# Redesigning a nanobody against a Streptomyces oxidoreductase

The target was a PPOX class F420-dependent oxidoreductase from Streptomyces: MTGLPPELRDLIESGPMAHLSTINPDGSPQVTVIWIGLDGDDLVSGHMSHHLKLRNIERDPRVVLSFDAPRVPGVLLNAYAVVRARASVQPSDDTWDLLNRLAKVYMAPDAEFPAPKGSGYIVRYSVERIGGVGPWASPSP

The starting nanobody, numbered sequentially along its chain: QVQLQESGGGLVQAGGSLRLSCAASGSSGSSQVFTWYRQAPGKQREWVATMGVDDSKYYASSVEGRFTLSRDNAKNTVYLQMNSLKPEDTAVYYCNLSVNGQRYWGQGTQVTVSS

All structures and binding effects described here came from computational prediction, not from laboratory measurement.

## G101W

The binder's Gly101, in CDR3, made a backbone-to-backbone hydrogen bond with the target's Tyr106. With G101W, predicted binding deteriorated sharply versus the starting design, which remained the template. No reliable pose emerged. Tryptophan may have been too bulky for such a close approach between backbones.

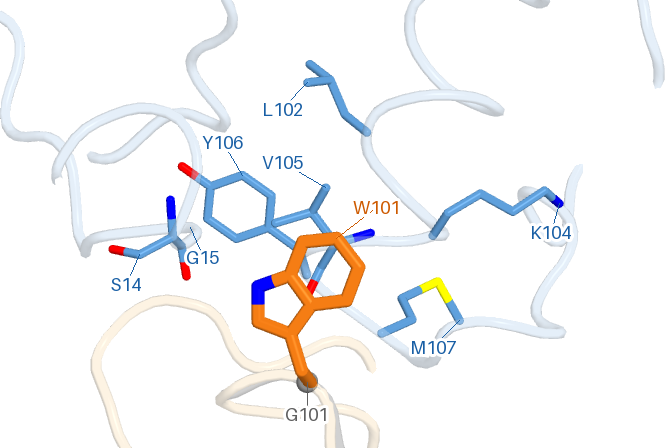
G101W overlaid on the template's pose, with the old residue gray, the new one orange and target residues, including Tyr106 and Met107, blue. These views use one predicted model apiece and draw its polar contacts as dashes; the description keeps to bonds found in a majority of the models.

## Y58W+N100I

The binder's Tyr58 lay against target Met48, Phe113, Ala115 and Pro116, while its Asn100 grazed target Tyr106. Following Y58W+N100I, the modelled complex was far less stable. Its geometry was uncertain, and neither replacement could be blamed alone.

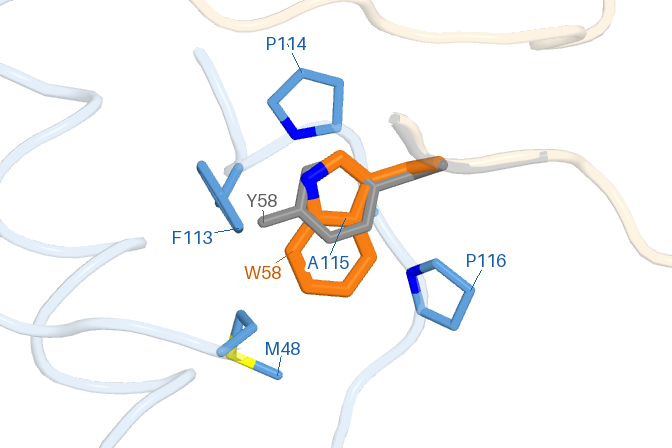
Y58W on the template's pose, beside target Met48 and Phe113 through Pro116.

## D54N+Y58H

This design changed Tyr58 again, along with Asp54, which hydrogen-bonded to target His51. Predicted binding went steeply downward, and the binder could not be placed reliably. Either the smaller ring or the lost charge might have mattered.

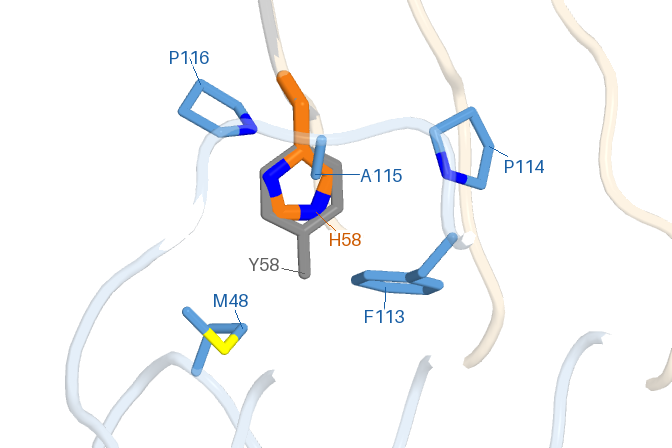
Y58H on the template's pose, near target Met48, Phe113 and Pro116.

## T35H+R103I

The binder's Thr35 brushed target Pro114, and its Arg103 rested on target Ala108 and formed a salt bridge with Asp110. Swapping in T35H+R103I gave a much weaker predicted binder, with no dependable pose. Isoleucine cannot form that salt bridge, though the larger histidine could also have contributed.

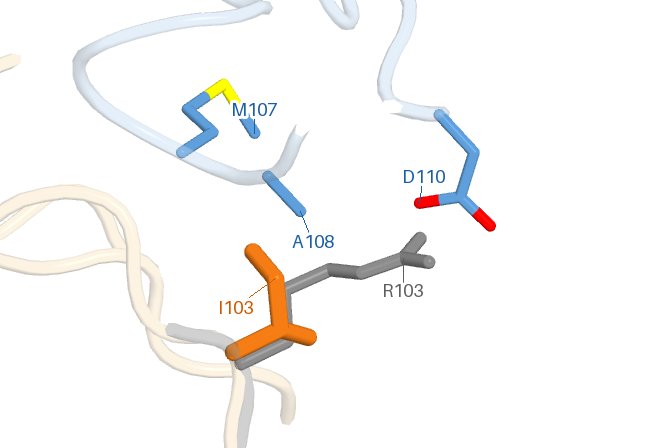
R103I on the template's pose, with target Met107, Ala108 and Asp110.

## S31N+G52F

Ser31, in CDR1, only skimmed the target's Met17, Val33 and Trp35, and Gly52, in CDR2, had no steady contact. With S31N+G52F, predicted binding improved, and this design became the template.

Asn31 now packed against target Met17 and Tyr106, and Phe52 against target Trp35 and Phe113. The binder's Val53 also reached target Ile34. The phenyl ring plausibly filled a gap beside the target's aromatic side chains, although the gain belonged to both replacements together.

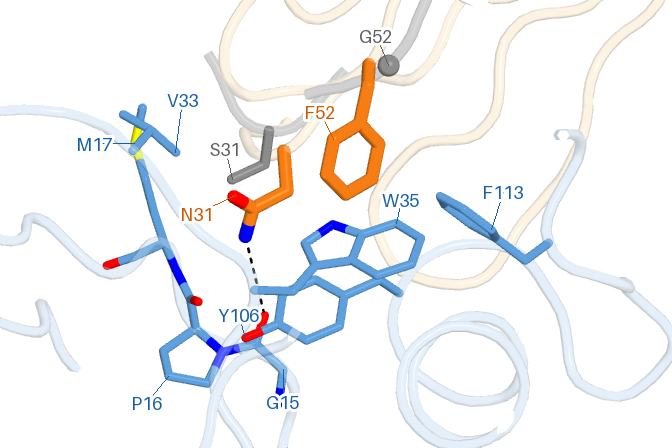
S31N+G52F among target Met17, Trp35, Tyr106 and Phe113.

## S30Y+T50H

The binder's Ser30 lightly touched target Met17, while its Thr50 sat against target Pro114 and hydrogen-bonded to that residue's backbone. Following S30Y+T50H, the complex was predicted to be far less stable. No clear pose was found. Histidine may not have fitted where the short threonine bonded, but the tyrosine's effect could not be separated out.

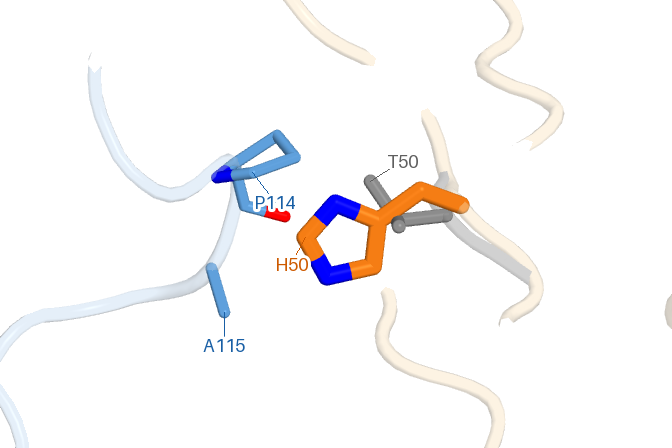
T50H on the template's pose, next to target Pro114 and Ala115.

## F52Y

The template's Phe52 nestled against target Trp35 and Phe113. For F52Y, the direction of predicted binding was sharply downward. The binder adopted a different pose, with Tyr52 contacting target Arg55 and Glu58 and hydrogen-bonding to the Arg55 backbone. The original, largely nonpolar site probably accommodated the added hydroxyl poorly.

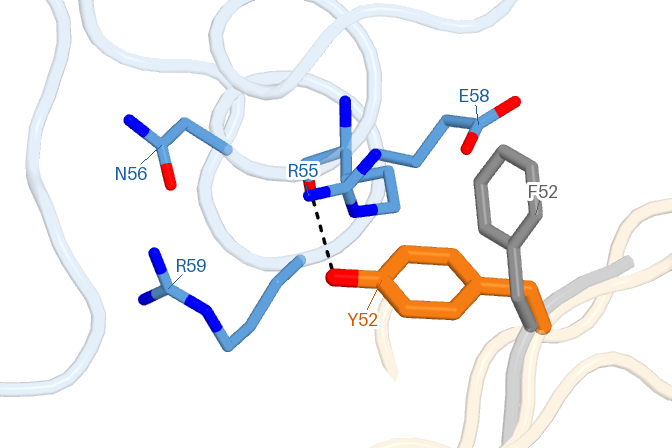
F52Y with the old binder laid onto the new pose, near target Arg55 and Glu58.

## N31F+Y59L

The binder's Asn31 contacted target Met17 and Tyr106, and its Tyr59 just reached target Pro116. With N31F+Y59L swapped in, the nanobody ended up a weaker predicted binder.

Phe31 lay on target Val33 and Trp35, and Leu59 made no lasting contact. Phe52 gained target Pro114, but Val53 lost target Ile34 and Trp35, suggesting that the new ring displaced a neighbor from the same surface.

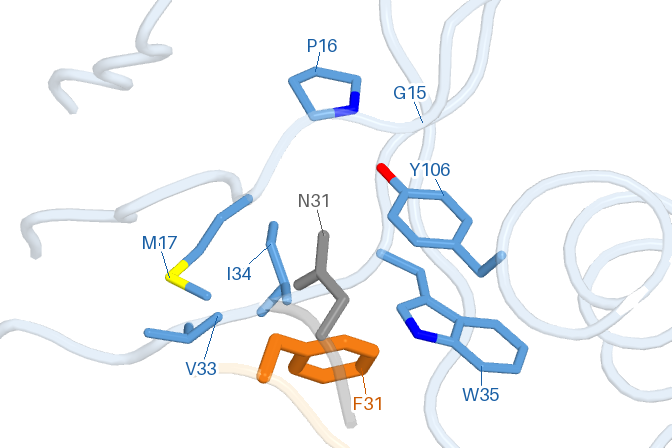
N31F beside target Met17, Val33, Ile34 and Trp35.

## N31Q+R103H

Here Asn31, which touched target Met17 and Tyr106, was replaced together with Arg103, the partner of target Asp110. Predicted binding deteriorated greatly versus the template, leaving no trustworthy pose. Histidine is short and mostly neutral, so a lost salt bridge was plausible, as was a poor fit for the longer glutamine.

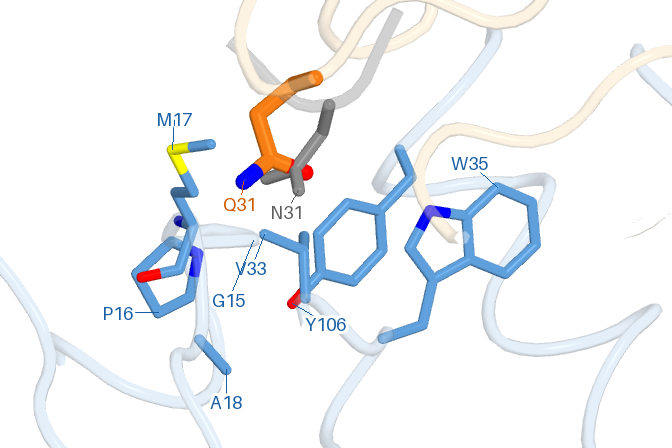
N31Q on the template's pose, near target Met17, Trp35 and Tyr106.

## S98F

Ser98, in CDR3, sat against target Met107. Following S98F, the computed complex was much less stable. The binder had no well-defined placement, probably because this position lacked room for a ring.

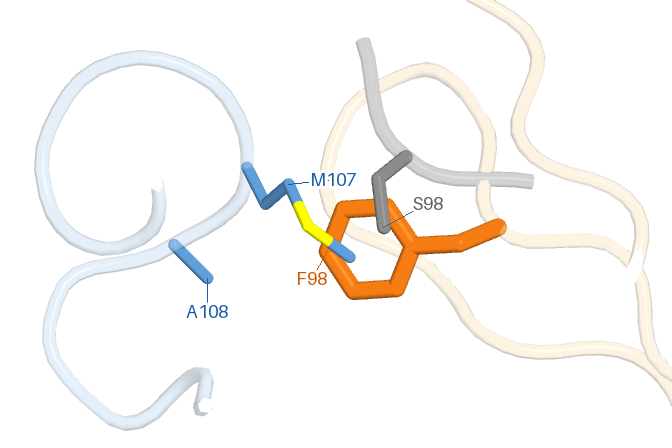
S98F with target Met107 and Ala108.

## D55G+S98A

The binder's Asp55 had no consistent target contact, whereas its Ser98 touched target Met107. For D55G+S98A, predicted binding showed no clear movement, and the template was kept. Ala98 still met target Met107, though Asn31 lost target Tyr106. Small size seemed to matter more at position 98 than the hydroxyl did.

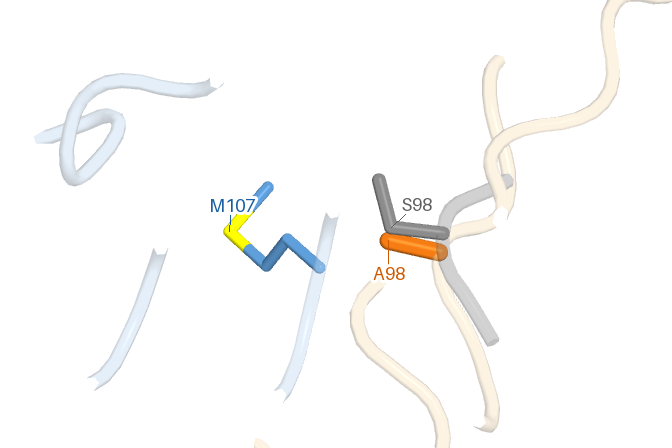
S98A next to target Met107.

## G101D

In the template, Gly101 still bonded to the backbone of target Tyr106. Swapping in G101D produced a far weaker predicted binder. Asp101 lost that bond and only brushed target Val105 through Ala108, while Val53 lost target Ile34. Adding a side chain likely disturbed the backbone pairing.

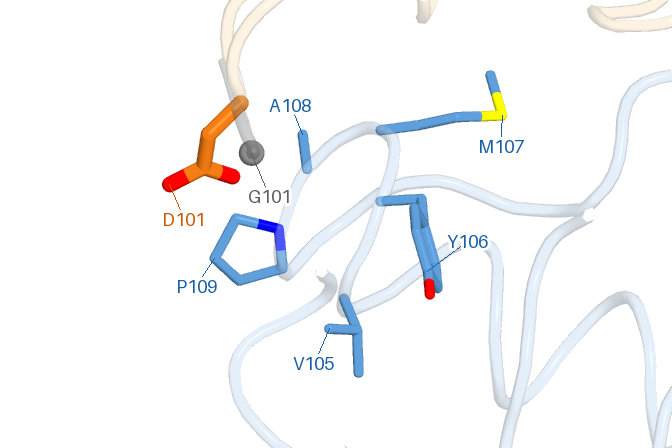
G101D alongside target Val105 through Pro109.

## S30I

The binder's Ser30 made only glancing contact with target Met17. With S30I, predicted binding improved, and this design became the template. Ile30 packed against Met17, although Val53 lost target Ile34. A branched hydrocarbon probably suited the nonpolar methionine better than a small hydroxyl group had.

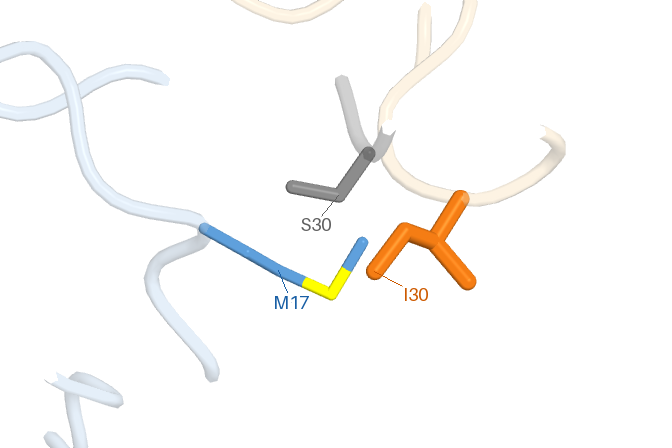
S30I beside target Met17.

## G101K

This replacement put lysine at Gly101, the backbone partner of target Tyr106. Following G101K, the modelled complex was less stable. Lys101 hydrogen-bonded to the backbone of target Ser14 instead, which apparently did not make up for the lost pairing.

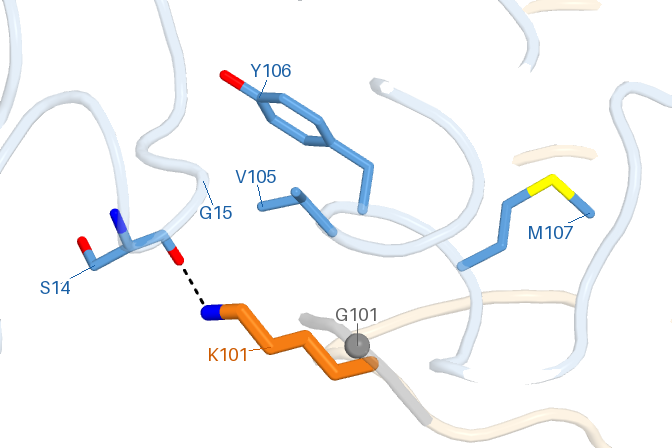
G101K with target Ser14, Tyr106 and Met107.

## F52Y+R103L

Phe52 lay against target Trp35 and Phe113, and Arg103 engaged target Ala108 and Asp110. For F52Y+R103L, predicted binding headed far downward, with no convincing pose. F52Y had been damaging alone, so this design said little about leucine, despite its inability to form a salt bridge.

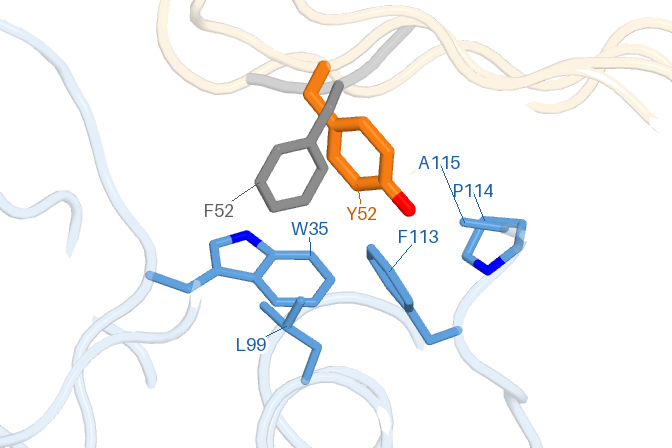
F52Y on the template's pose, among target Trp35, Leu99 and Phe113.

## Y58W+G101N

Tyr58 now touched target Met48, Phe113 and Ala115, while Gly101 retained its bond to target Tyr106. With Y58W+G101N swapped in, the nanobody was expected to bind far more weakly. Its pose was unresolved. The result matched the other Gly101 replacements, but Trp58 may have shared responsibility.

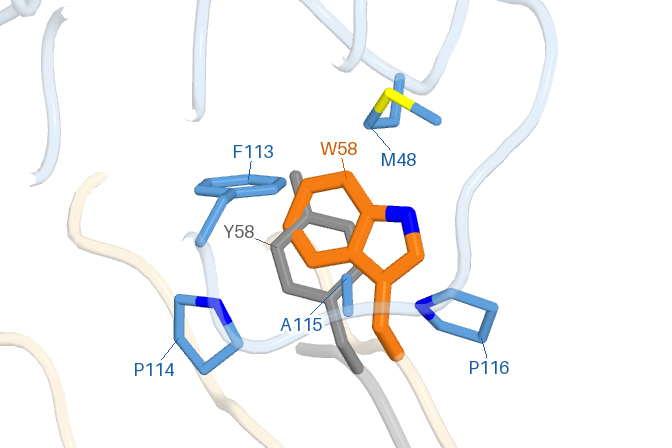
Y58W near target Met48, Phe113 and Ala115.

## F52V+Y59R

Phe52 spanned target Trp35 and Phe113, and Tyr59 grazed target Pro116. With F52V+Y59R, predicted binding deteriorated severely versus the template. Val52 kept only Phe113, and Arg59 found no steady partner. Valine was probably too short to reach Trp35, though the arginine's effect was not isolated.

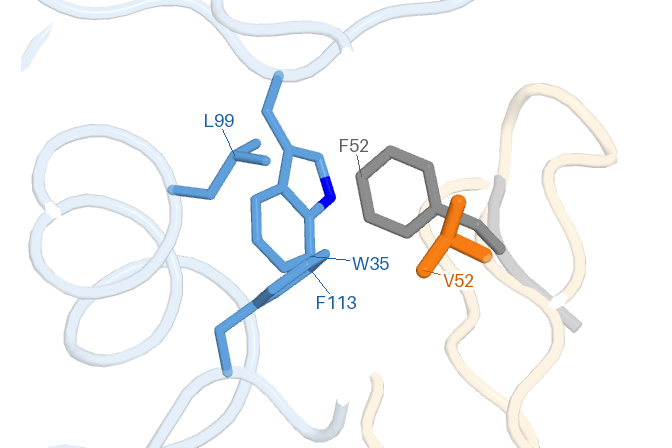
F52V with target Trp35, Leu99 and Phe113.

## N31G+V53F

Asn31 rested on target Met17 and Tyr106, and Val53 on target Trp35. Following N31G+V53F, the predicted complex was more stable, and both replacements were carried forward.

Phe53 spread across target Met17, Val33, Ile34 and Trp35, while Gly31 scarcely touched Met17. Phe52 gained target Pro114, and Tyr58 regained target Pro116. In exchange, the binder's Val33 left target Trp35, Asp54 lost a salt bridge to target Lys53, and Ser56 lost its hydrogen bond to target His51. Broader nonpolar packing seemingly outweighed those losses, with glycine perhaps making room for the ring, but neither replacement was tried alone.

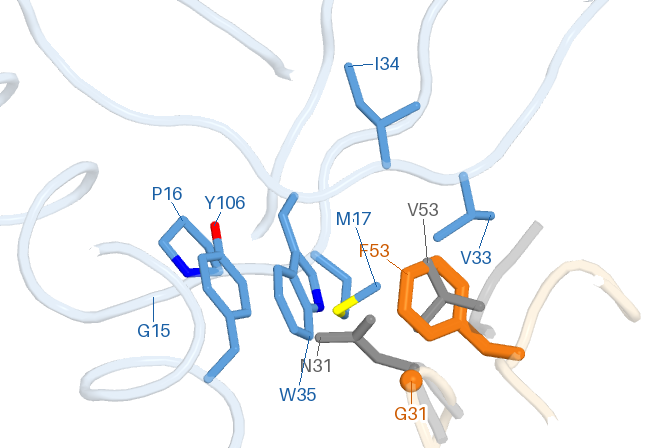
N31G+V53F among target Met17, Val33, Ile34 and Trp35.

## S30I+N31G+G52F+V53F

The best design overall carried these four replacements and was predicted to bind far better than the start, with a confidently modelled interface.

Its sequence was: QVQLQESGGGLVQAGGSLRLSCAASGSSGIGQVFTWYRQAPGKQREWVATMFFDDSKYYASSVEGRFTLSRDNAKNTVYLQMNSLKPEDTAVYYCNLSVNGQRYWGQGTQVTVSS

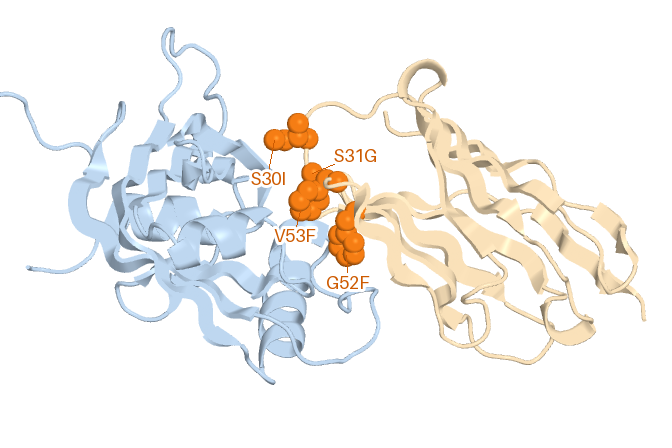
The whole final complex, with the target pale blue, the binder pale orange and side chains that differ from the start as orange spheres.

## What this target wants from a binder

The predictions favored nonpolar coverage of the target's Met17, Val33, Ile34, Trp35 and Phe113. The binder supplied it with isoleucine at 30 and phenylalanines at 52 and 53, accompanied by glycine at 31. Position 52 was selective: tyrosine fared badly alone, as did valine in a paired change.

In CDR3, the predictions favored a small residue at 98 against target Met107, and glycine at 101, where it and Gln102 paired with the backbone of target Tyr106 and Met107. The best design also kept Arg103 opposite target Asp110, and Trp47, Thr50 and Tyr58 along target Pro114 through Pro116. The case for those side chains was less direct, since Trp47 was never replaced and the others changed only in pairs, all of which fared poorly.

The clearest things to avoid, by these predictions, were a side chain at 101, bulk at 98 and a hydroxyl on the ring at 52.